Interviewer: The target is a bacterial dihydrofolate reductase.
Target sequence: MSEIKIIAAIDSKRGLAKAGKIPWNLPADRSYFRKHVEDGPVAMGWNTYVSNKYKPYGKGKNIIFTRQREKPDDVAISKDAIRFFSKLKEDIWVAGGGQVYKAALPYATHLYLTRVEGNFQCDVFFPEFEDKFKLAHKEKLKTENNTKYQFEIWERK
Starting antibody, heavy then light variable domain: VH: EVQLVESGPALVKPTQTLTLTCSFSGFSMSTRIFAASWIRQPPGKALEWLALIIAGRRDEYITYSSSLKTRLTISKDTSKSQVVLTMTNMDPVDTATYYCARVQLLSSYSGFFFGLWGRGTLVTVSS VL: QPVLTQPPSASGTPGQRVTISCSGSSSNIGYNGVSWYQQVPGTAPKLLIYGNDKRPSGVPDRFSGSKSATSASLAISGLQSEDEADYYCAALADYDDIYFVFGGGTKLTVL

Backbone model:
């Protein structure tokens, strides 16, 4: 059985981004992300890939969902995220953005969520998930750069 | 086959602005993400990275050597398949061979690397 | 103060194995792929190794690369007179930003 693992940071309203940017600054969360996706493979939307300056995530295969024909020399392209996840037979990390999370959520087995305290008035949101997933693990509440956050792992019921 | 050719002046006076052009052939900038870089080498000295451009159809990302960033500008001209470097306020210490290189991007292990280099063009800064 | 440190010189005789080191940090060599370049005097640099240990087409298999958490190594087995050149390592400088750094170069002499 393939593990499809979503990794995301969300605010108190499930906010992901504001005006194309992450509105908090959590170096520990960026390190947490890099550590988990290091061995890949990783799937993401075009805007997420571009916001990372075209740098691949981790050491594994990167899959980018886009209808654009252009691509870097060594990344895989898929034009249909829903079809991709419905037929997937391998483990994968899902790194966003909002439309990719929405497409992946019905197939996801795990959610690696960073719960950022506060309302950052985001305009992109993570889908509702609590009716389909149960909390399996949470770490102690932490503070960095005047922002409180907590790492959680949720599993599909 | 992708090829890169540097062009520009061989001699520049102190304080002048240097403009160098890197012409790509065998590769279309309008239908692919591309990345290119400028590197220089003073006579008898080590390679020094100057600038990088990563460009797609709608987006680009540009970085410069931190010590030279206020003097450098890198840009692209997609219609001419060219990447252009300008460097302001040239000084005799800037005498070097200037190389353009294609940067290749890999999704695993990779980092970025300079897969193809031009022949280089010597720029002398002298009164 | 180079971010990547190489010995300024190395030497060997034909047929020997020679190793050139490149010392850095976990944030550059440990995280990012390392590449190696050969520069014969009077010519442009040429790619020898990318992604730590991969050879592009046309590079002999007597050139090999490896790395650890903070350093990288280029090995040349069966040393030949035409291997006399300068050798440079390179990597991105950090986890997040796209800045290249070169090592200071190693002049290899074939005795």
């Amino acid at each position: 059985m393939s593990e499809i693992k979503i990794i995301a940071a969300i605010d108190s309203k499930r906010g992901l981004a504001k005006a194309g940017k992450i509105p908090w600054n959590l170096p520990a969360d960026r390190s947490y992300f890099r550590k988990h996706v290091e061995d890949g493979p990783v799937a993401m939307g075009w805007n997420t890939y571009v916001s990372n300056k075209y740098k691949p995530y981790g050491k594994g295969k990167n899959i980018i969902f886009t209808r654009q024909r252009e691509k870097p020399d060594d990344v895989a392209i898929s034009k249909d995220a829903i079809r991709f996840f419905s037929k997937l037979k391998e483990d994968i990390w899902v790194a966003g953005g909002g439309q990719v999370y929405k497409a992946a959520l019905p197939y996801a087995t795990h959610l690696y969520l960073t719960r950022v305290e506060g309302n950052f008035q985001c305009d992109v949101f993570f889908p509702e998930f609590e009716d389909k997933f149960k909390l399996a693990h949470k770490e102690k509440l932490k503070t960095e750069n005047n922002t409180k956050y907590q790492f959680e792992i949720w599993e599909r019921k | 086959e992708v090829q890169l050719v540097e062009s520009g002046p061989a001699l520049v006076k102190p304080t002048q602005t240097l403009t160098l052009t890197c012409s790509f052939s065998g590769f279309s900038m309008s239908t692919r993400i591309f990345a290119a870089s400028w590197i220089r080498q003073p006579p008898g000295k080590a390679l020094e990275w100057l600038a990088l451009i990563i460009a797609g159809r709608r987006d680009e990302y540009i970085t410069y050597s931190s010590s030279l960033k206020t003097r450098l500008t890198i840009s692209k001209d997609t219609s001419k398949s060219q990447v252009v470097l300008t460097m302001t306020n040239m000084d005799p210490v800037d005498t070097a061979t200037y190389y353009c290189a294609r940067v290749q991007l890999l999704s695993s292990y990779s980092g970025f690397f300079f897969g193809l280099w031009g022949r280089g063009t010597l720029v002398t800064v002298s009164s | 103060q180079p971010v990547l440190t190489q010995p300024p010189s190395a030497s060997g005789t034909p047929g020997q194995r020679v190793t050139i080191s490149c010392s850095g940090s976990s944030s550059n060599i440990g995280y990012n792929g390392v590449s190696w370049y050969q520069q014969v005097p009077g010519t442009a640099p040429k790619l020898l190794i990318y992604g730590n240990d991969k050879r592009p087409s046309g590079v002999p298999d007597r050139f090999s690369g490896s790395k650890s958490a903070t350093s990288a190594s280029l090995a040349i087995s069966g040393l030949q007179s035409e291997d006399e050149a300068d050798y440079y390592c390179a990597a991105l400088a950090d986890y997040d930003d796209i800045y290249f750094v070169f090592g200071g170069g190693t002049k290899l002499t074939v005795l």
Everything reported here, structures and outcomes alike, is a model's prediction and not a laboratory result. The first mutant carries heavy R32Q, in CDR-H1, and light D96M, in CDR-L3. How does it compare with the starting design?

Designer: It underperforms in silico, so the starting design remains the incumbent. Residues are counted straight along each chain. The model can't settle on a trustworthy placement for either antibody, so there are no contacts to compare. Each edit removes a charge: R32Q trades a cation for a neutral amide, and D96M an acid for a greasy thioether. The target is rich in lysine, so losing the acid may be what hurts, but the pair can't be separated.

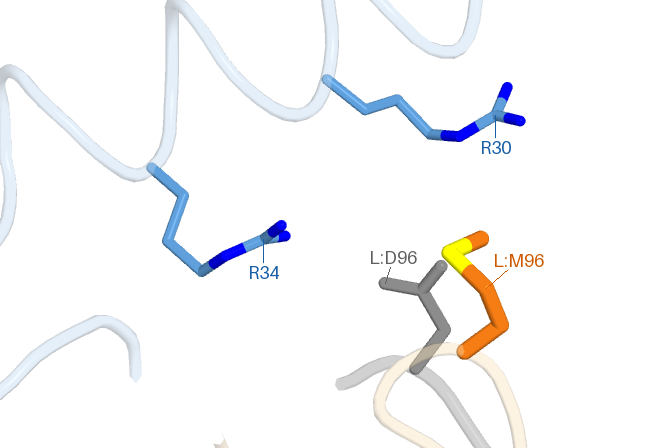
Close-up of light D96M near the target's R30 and R34, with the old side chain gray, the new one orange and the target's residues blue. Throughout, dashed lines are the polar contacts of just the one model drawn; a bond that most other predictions lack is treated as absent in the text.

Interviewer: Next come heavy R58E and Y61D in CDR-H2, heavy L106I in CDR-H3 and light I98T in CDR-L3. What happens?

Designer: Predicted binding is weaker, and the incumbent stays. Again there is no reliable pose before or after. R58E reverses a charge, Y61D swaps an aromatic ring for a small acid, L106I merely reshapes a greasy side chain, and I98T makes one smaller and more polar. The lost ring is a plausible cost, though nothing here isolates it.

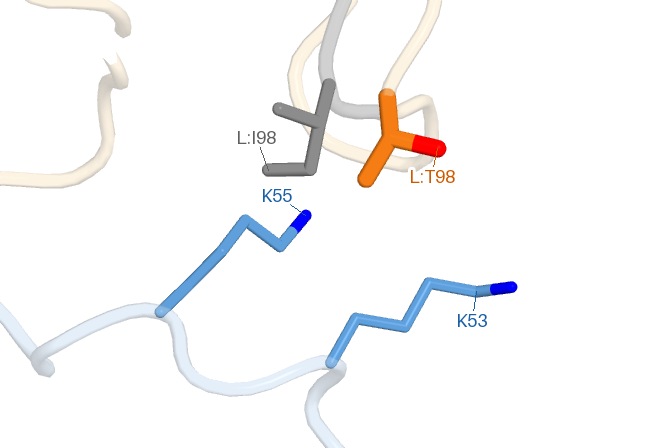
Close-up of light I98T, with the target's K53 and K55.

Interviewer: Now a single edit, heavy S107Q in CDR-H3, which replaces a short hydroxyl side chain with a longer amide. Does the extra reach matter?

Designer: Hardly at all: predicted affinity is about the same, and the incumbent is kept. Glutamine can form hydrogen bonds at a greater distance than serine, but with neither version placed dependably, the model doesn't show whether it does so here.

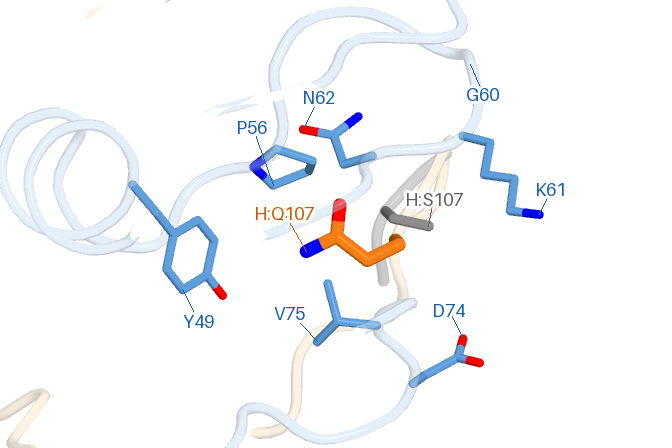
Close-up of heavy S107Q, with target residues including P56, K61, N62 and D74.

Interviewer: The next mutant joins heavy G56Q in CDR-H2 to L106F, S107R and F112E in CDR-H3. Where does that land?

Designer: Below the incumbent, with weaker predicted binding, so it is dropped. G56Q puts a long side chain where there was none, L106F adds a ring, S107R adds a positive charge and F112E exchanges a ring for an acid. My inference is that the added bulk at position 56 is hard to accommodate. The pose is too uncertain to check that, and any of the four could be responsible.

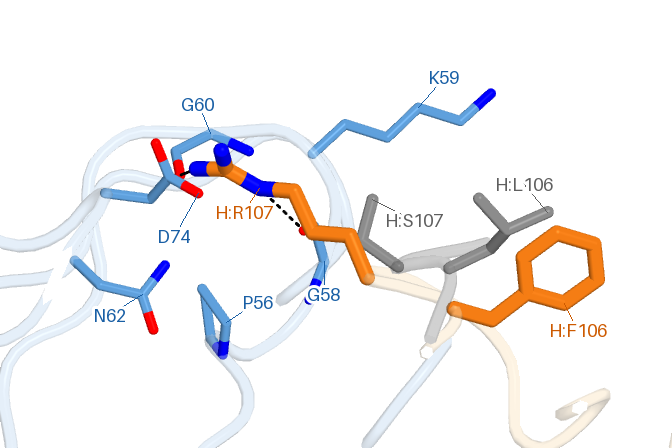
Close-up of heavy S107R and L106F, the old binder laid onto the new pose, with target residues including P56, K59, N62 and D74.

Interviewer: What about heavy I33D in CDR-H1, R58H in CDR-H2, and L105I and Y109E in CDR-H3, all together?

Designer: This mutant also underperforms in silico, leaving the incumbent in place. I33D turns a greasy side chain into a charged one, R58H weakens a positive charge, L105I is a conservative change, and Y109E replaces an aromatic ring with an acid. The acid at 33 may be poorly suited to a spot that held isoleucine, but no dependable contacts exist to confirm it.

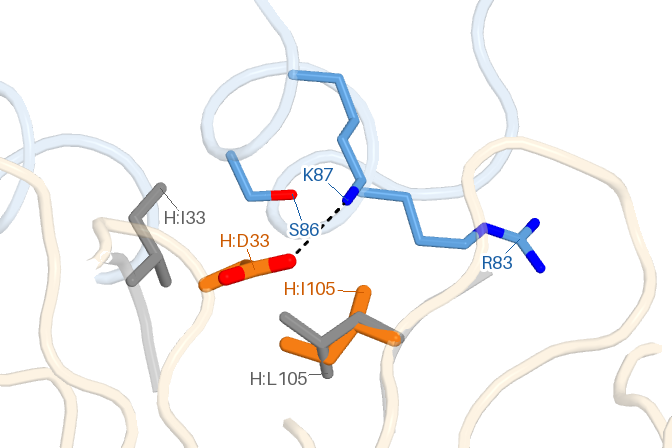
Close-up of heavy I33D and L105I, the old binder laid onto the new pose, with the target's R83, S86 and K87.

Interviewer: Turn to the light chain: D94L alone, in CDR-L3. An acid becomes a greasy side chain. Better or worse?

Designer: Worse. Predicted affinity decreases, and here the cause is a single edit. Losing a negative charge against a lysine-rich protein is a possible reason, but the model shows no contact that would account for it.

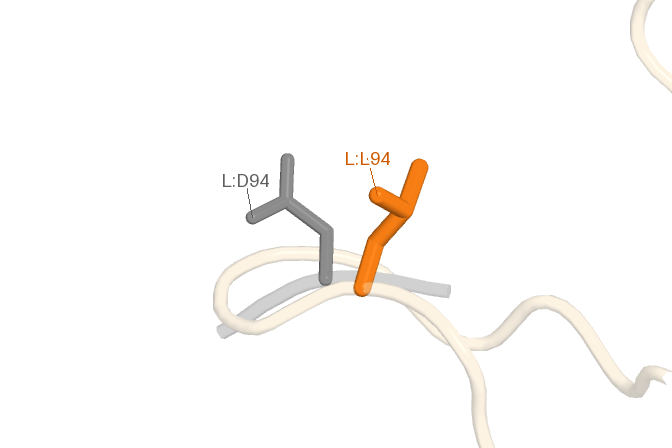
Close-up of light D94L, with no target residue close enough to be drawn.

Interviewer: Then two aromatic swaps: heavy F112Y in CDR-H3, which adds a hydroxyl, and light Y95W in CDR-L3, which enlarges the ring system. Do they help?

Designer: They don't; the incumbent outperforms this mutant in silico. Both positions stay aromatic, so the trouble may lie in size or polarity. Without a settled pose, I can't say which edit matters.

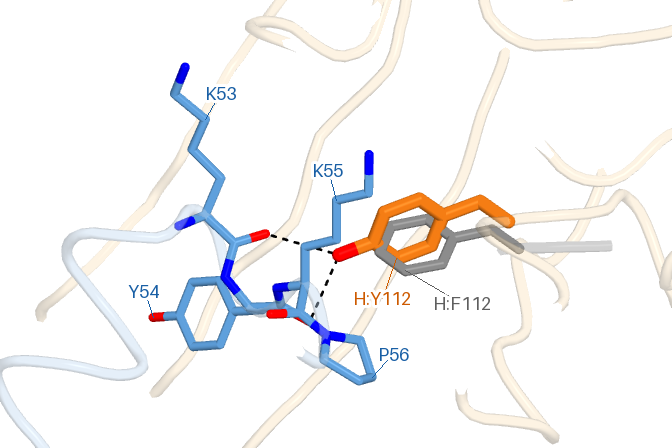
Close-up of heavy F112Y, with the target's K53, Y54, K55 and P56.

Interviewer: Heavy A35E in CDR-H1 comes with heavy S107A in CDR-H3. One adds a long acid, the other removes a hydroxyl. The outcome?

Designer: Weaker predicted binding, so no change of incumbent. Glutamate is far larger than alanine and charged as well, which may be difficult to house at position 35. That remains a guess, since the contacts are unresolved and S107A came along with it.

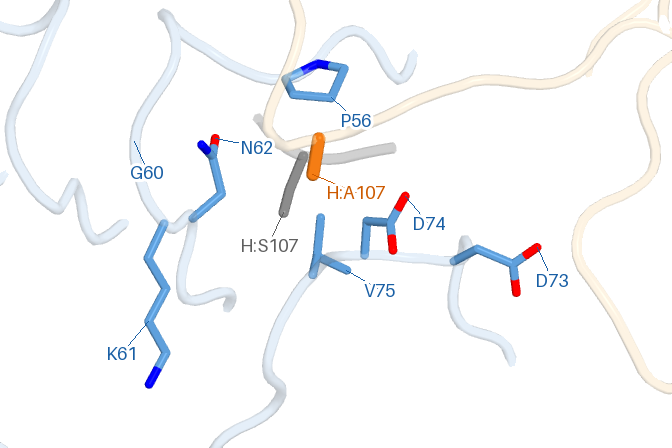
Close-up of heavy S107A, with target residues including P56, K61, N62, D73 and D74.

Interviewer: Light D97E, in CDR-L3, keeps the negative charge and only lengthens the side chain. Is that tolerated?

Designer: Not in the predictions: affinity is computed to decrease, and the incumbent holds. Since the charge is unchanged, the extra length is the likely culprit. No trustworthy contact is available to show how.

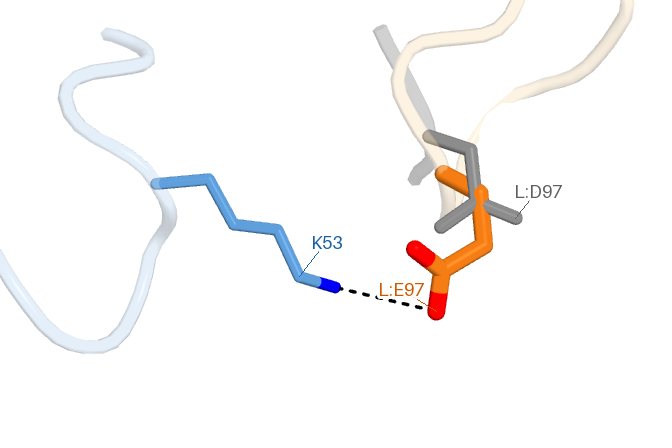
Close-up of light D97E, with the target's K53.

Interviewer: Next, heavy R32N in CDR-H1 with heavy Q104R in CDR-H3. One edit removes a positive charge and the other introduces one. Where does this mutant stand?

Designer: Ahead: predicted binding is stronger, and it becomes the new incumbent. The model now places both residues. Heavy N32 only grazes the target's E70 and K71, while heavy R104 forms a salt bridge with the target's D73. That pairing of opposite charges is a reasonable explanation, though the two edits were never tested apart.

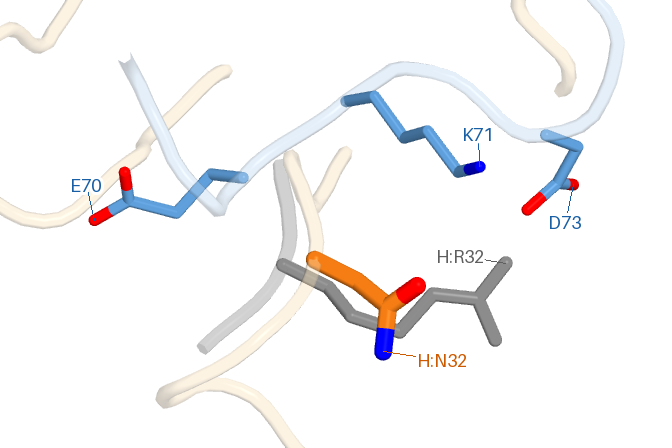
Close-up of heavy R32N, with the target's E70, K71 and D73.

Interviewer: Building on that, the next mutant has heavy G56S in CDR-H2 plus L105Q, L106R and S107Q in CDR-H3. What do they do?

Designer: Together they outperform the incumbent in silico and replace it. Heavy G56 had only a marginal touch on E70; S56 rests against W46 and Y54 and hydrogen-bonds to Y54. Heavy L105 had lain against P72, whereas Q105 reaches the backbone of Y54 and sits beside D73. L106 had leaned on D74; R106 keeps that and adds a salt bridge with D73. At 107, serine already hydrogen-bonded to the backbone of D74, and glutamine extends this to the backbone of N62.

There are losses too: heavy R102 gives up its salt bridge with D73, and light I98 its packing on K53. Polar side chains probably suit this polar, acidic stretch better than leucines do, but the credit belongs to the group.

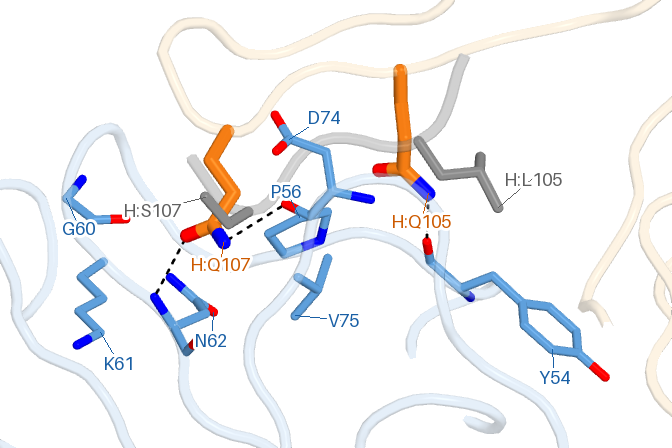
Close-up of heavy S107Q and L105Q, with target residues including Y54, N62, D74 and V75.

Interviewer: Now heavy S30D and I33F in CDR-H1, Y61H in CDR-H2 and F112W in CDR-H3, on the new incumbent. Does it gain further?

Designer: No, it falls far behind, with much weaker predicted binding, and the incumbent stays. In the incumbent, heavy I33 nestles among W46, Y54, K71 and P72, and its backbone bonds to that of K71. Heavy Y61 covers K53 and Y54, F112 lies on K55, and S30 has only a slight touch on E70. In the mutant, the model no longer places any of the four reliably. Phenylalanine may be too large for the space isoleucine fills, but the edits can't be untangled.

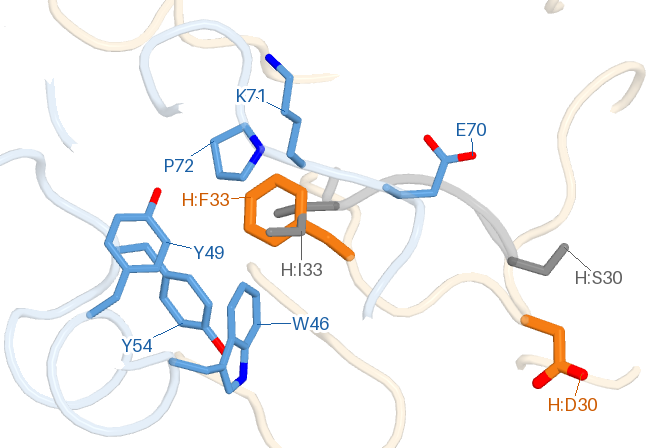
Close-up of heavy I33F and S30D, with target residues including W46, Y54, K71 and P72.

Interviewer: Another four: heavy N32Y in CDR-H1, I54F and Y61D in CDR-H2, and light Y95Q in CDR-L3. How does that compare?

Designer: Predicted affinity decreases sharply, so it isn't carried forward. The incumbent has heavy I54 against Y54, heavy Y61 against K53 and Y54, and light Y95 against R34, with a backbone hydrogen bond to K55. Heavy N32 adds little. All of these placements become unreliable. Aspartate at 61 could in principle attract K53, yet it lacks the ring that covers both neighbours, and that may be the larger loss. Its share of the damage is unknown.

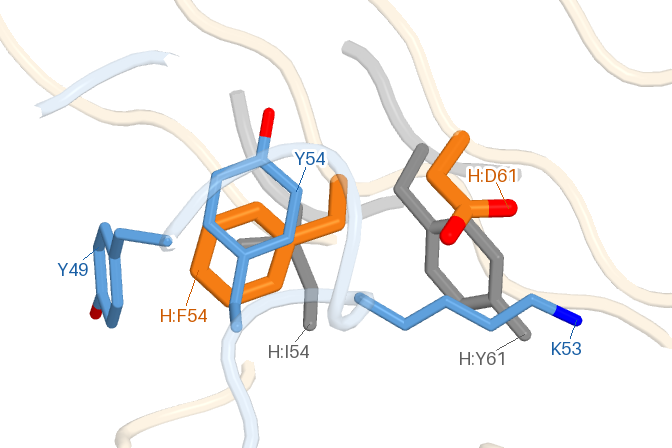
Close-up of heavy Y61D and I54F, with the target's Y49, K53 and Y54.

Interviewer: And heavy S30H, I54A, R106N and F112I, which touch all three heavy loops?

Designer: This one is also far weaker in predicted binding, and the incumbent survives. I54A shrinks the side chain that meets Y54, F112I removes the ring lying on K55, and R106N drops the positive charge that pairs with D73. S30 had little contact to lose. The missing charge is a sensible suspect, though only one of several, and the new pose is too uncertain to help.

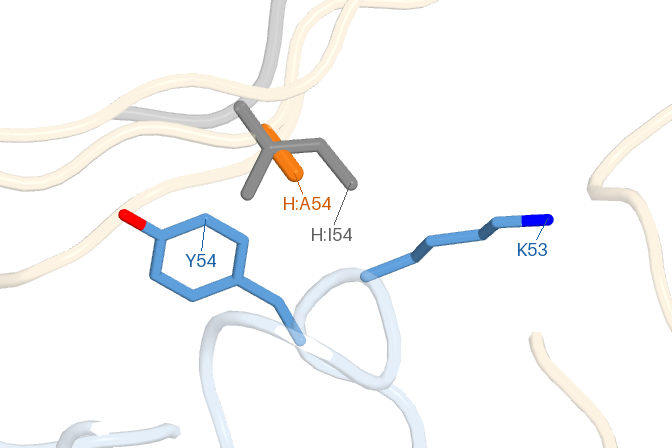
Close-up of heavy I54A, with the target's K53 and Y54.

Interviewer: Last, heavy F34V alone, in CDR-H1: a large aromatic side chain becomes a small greasy one. What follows?

Designer: A large gain: predicted binding is far stronger, and this mutant becomes the incumbent. Position 34 has no steady contact with the target before or after, so the effect must be indirect. Heavy I33 and S56 now also pack against E70, and Q105 gains a hydrogen bond to Y49, while S56 loses its packing on Y54. Perhaps the smaller side chain lets its neighbours resettle, but the contacts don't prove it.

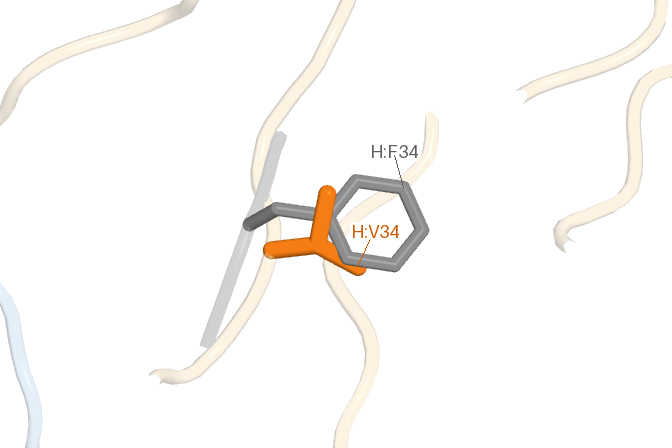
Close-up of heavy F34V, with no target residue close enough to be drawn.

Interviewer: So which design finishes as the best overall?

Designer: That last mutant, predicted to bind far more strongly than the starting design. It carries heavy R32N, F34V, G56S, Q104R, L105Q, L106R and S107Q, with the light chain unchanged.
Final design, heavy then light: VH: EVQLVESGPALVKPTQTLTLTCSFSGFSMSTNIVAASWIRQPPGKALEWLALIIASRRDEYITYSSSLKTRLTISKDTSKSQVVLTMTNMDPVDTATYYCARVRQRQSYSGFFFGLWGRGTLVTVSS VL: QPVLTQPPSASGTPGQRVTISCSGSSSNIGYNGVSWYQQVPGTAPKLLIYGNDKRPSGVPDRFSGSKSATSASLAISGLQSEDEADYYCAALADYDDIYFVFGGGTKLTVL

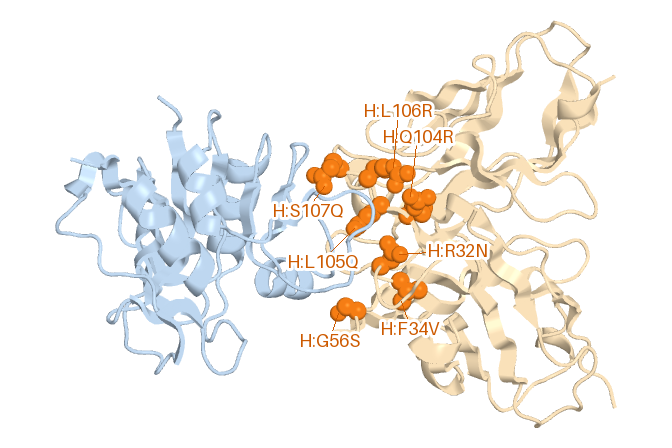
The whole final complex, target pale blue and binder pale orange, with the side chains that differ from the start as orange spheres.

Interviewer: What, then, does this target want from a binder?

Designer: The predictions favor matching its charges and covering its greasy spots. Around D73, they favor arginine at heavy 104 and 106, with glutamine at 105 and 107 for hydrogen bonding nearby. S107Q alone made no real difference in the starting design, so its value may depend on its partners.

Around W46, Y54 and P72, they favor a mid-sized greasy side chain at heavy 33 and 54, with small, polar serine at 56. Tyrosine at heavy 61 covers K53 and Y54, and phenylalanine at 112 lies on K55. Replacements at 33, 54, 61 and 112 all sat in losing mutants, but always alongside other edits, so the case for keeping these residues is suggestive.

On the light chain, D96 and D97 both form salt bridges with K53 in the final model. The predictions favor keeping aspartate at 97, where even glutamate did worse by itself, and at 94, though no contact explains that one. D96 is less certain, because its edit was paired.

What to avoid, on this evidence, is acid or extra bulk at heavy 33, and loss of the positive charge at 106. It also pays to look behind the interface: the clearest single gain came from a smaller side chain at heavy 34, which doesn't steadily touch the target at all.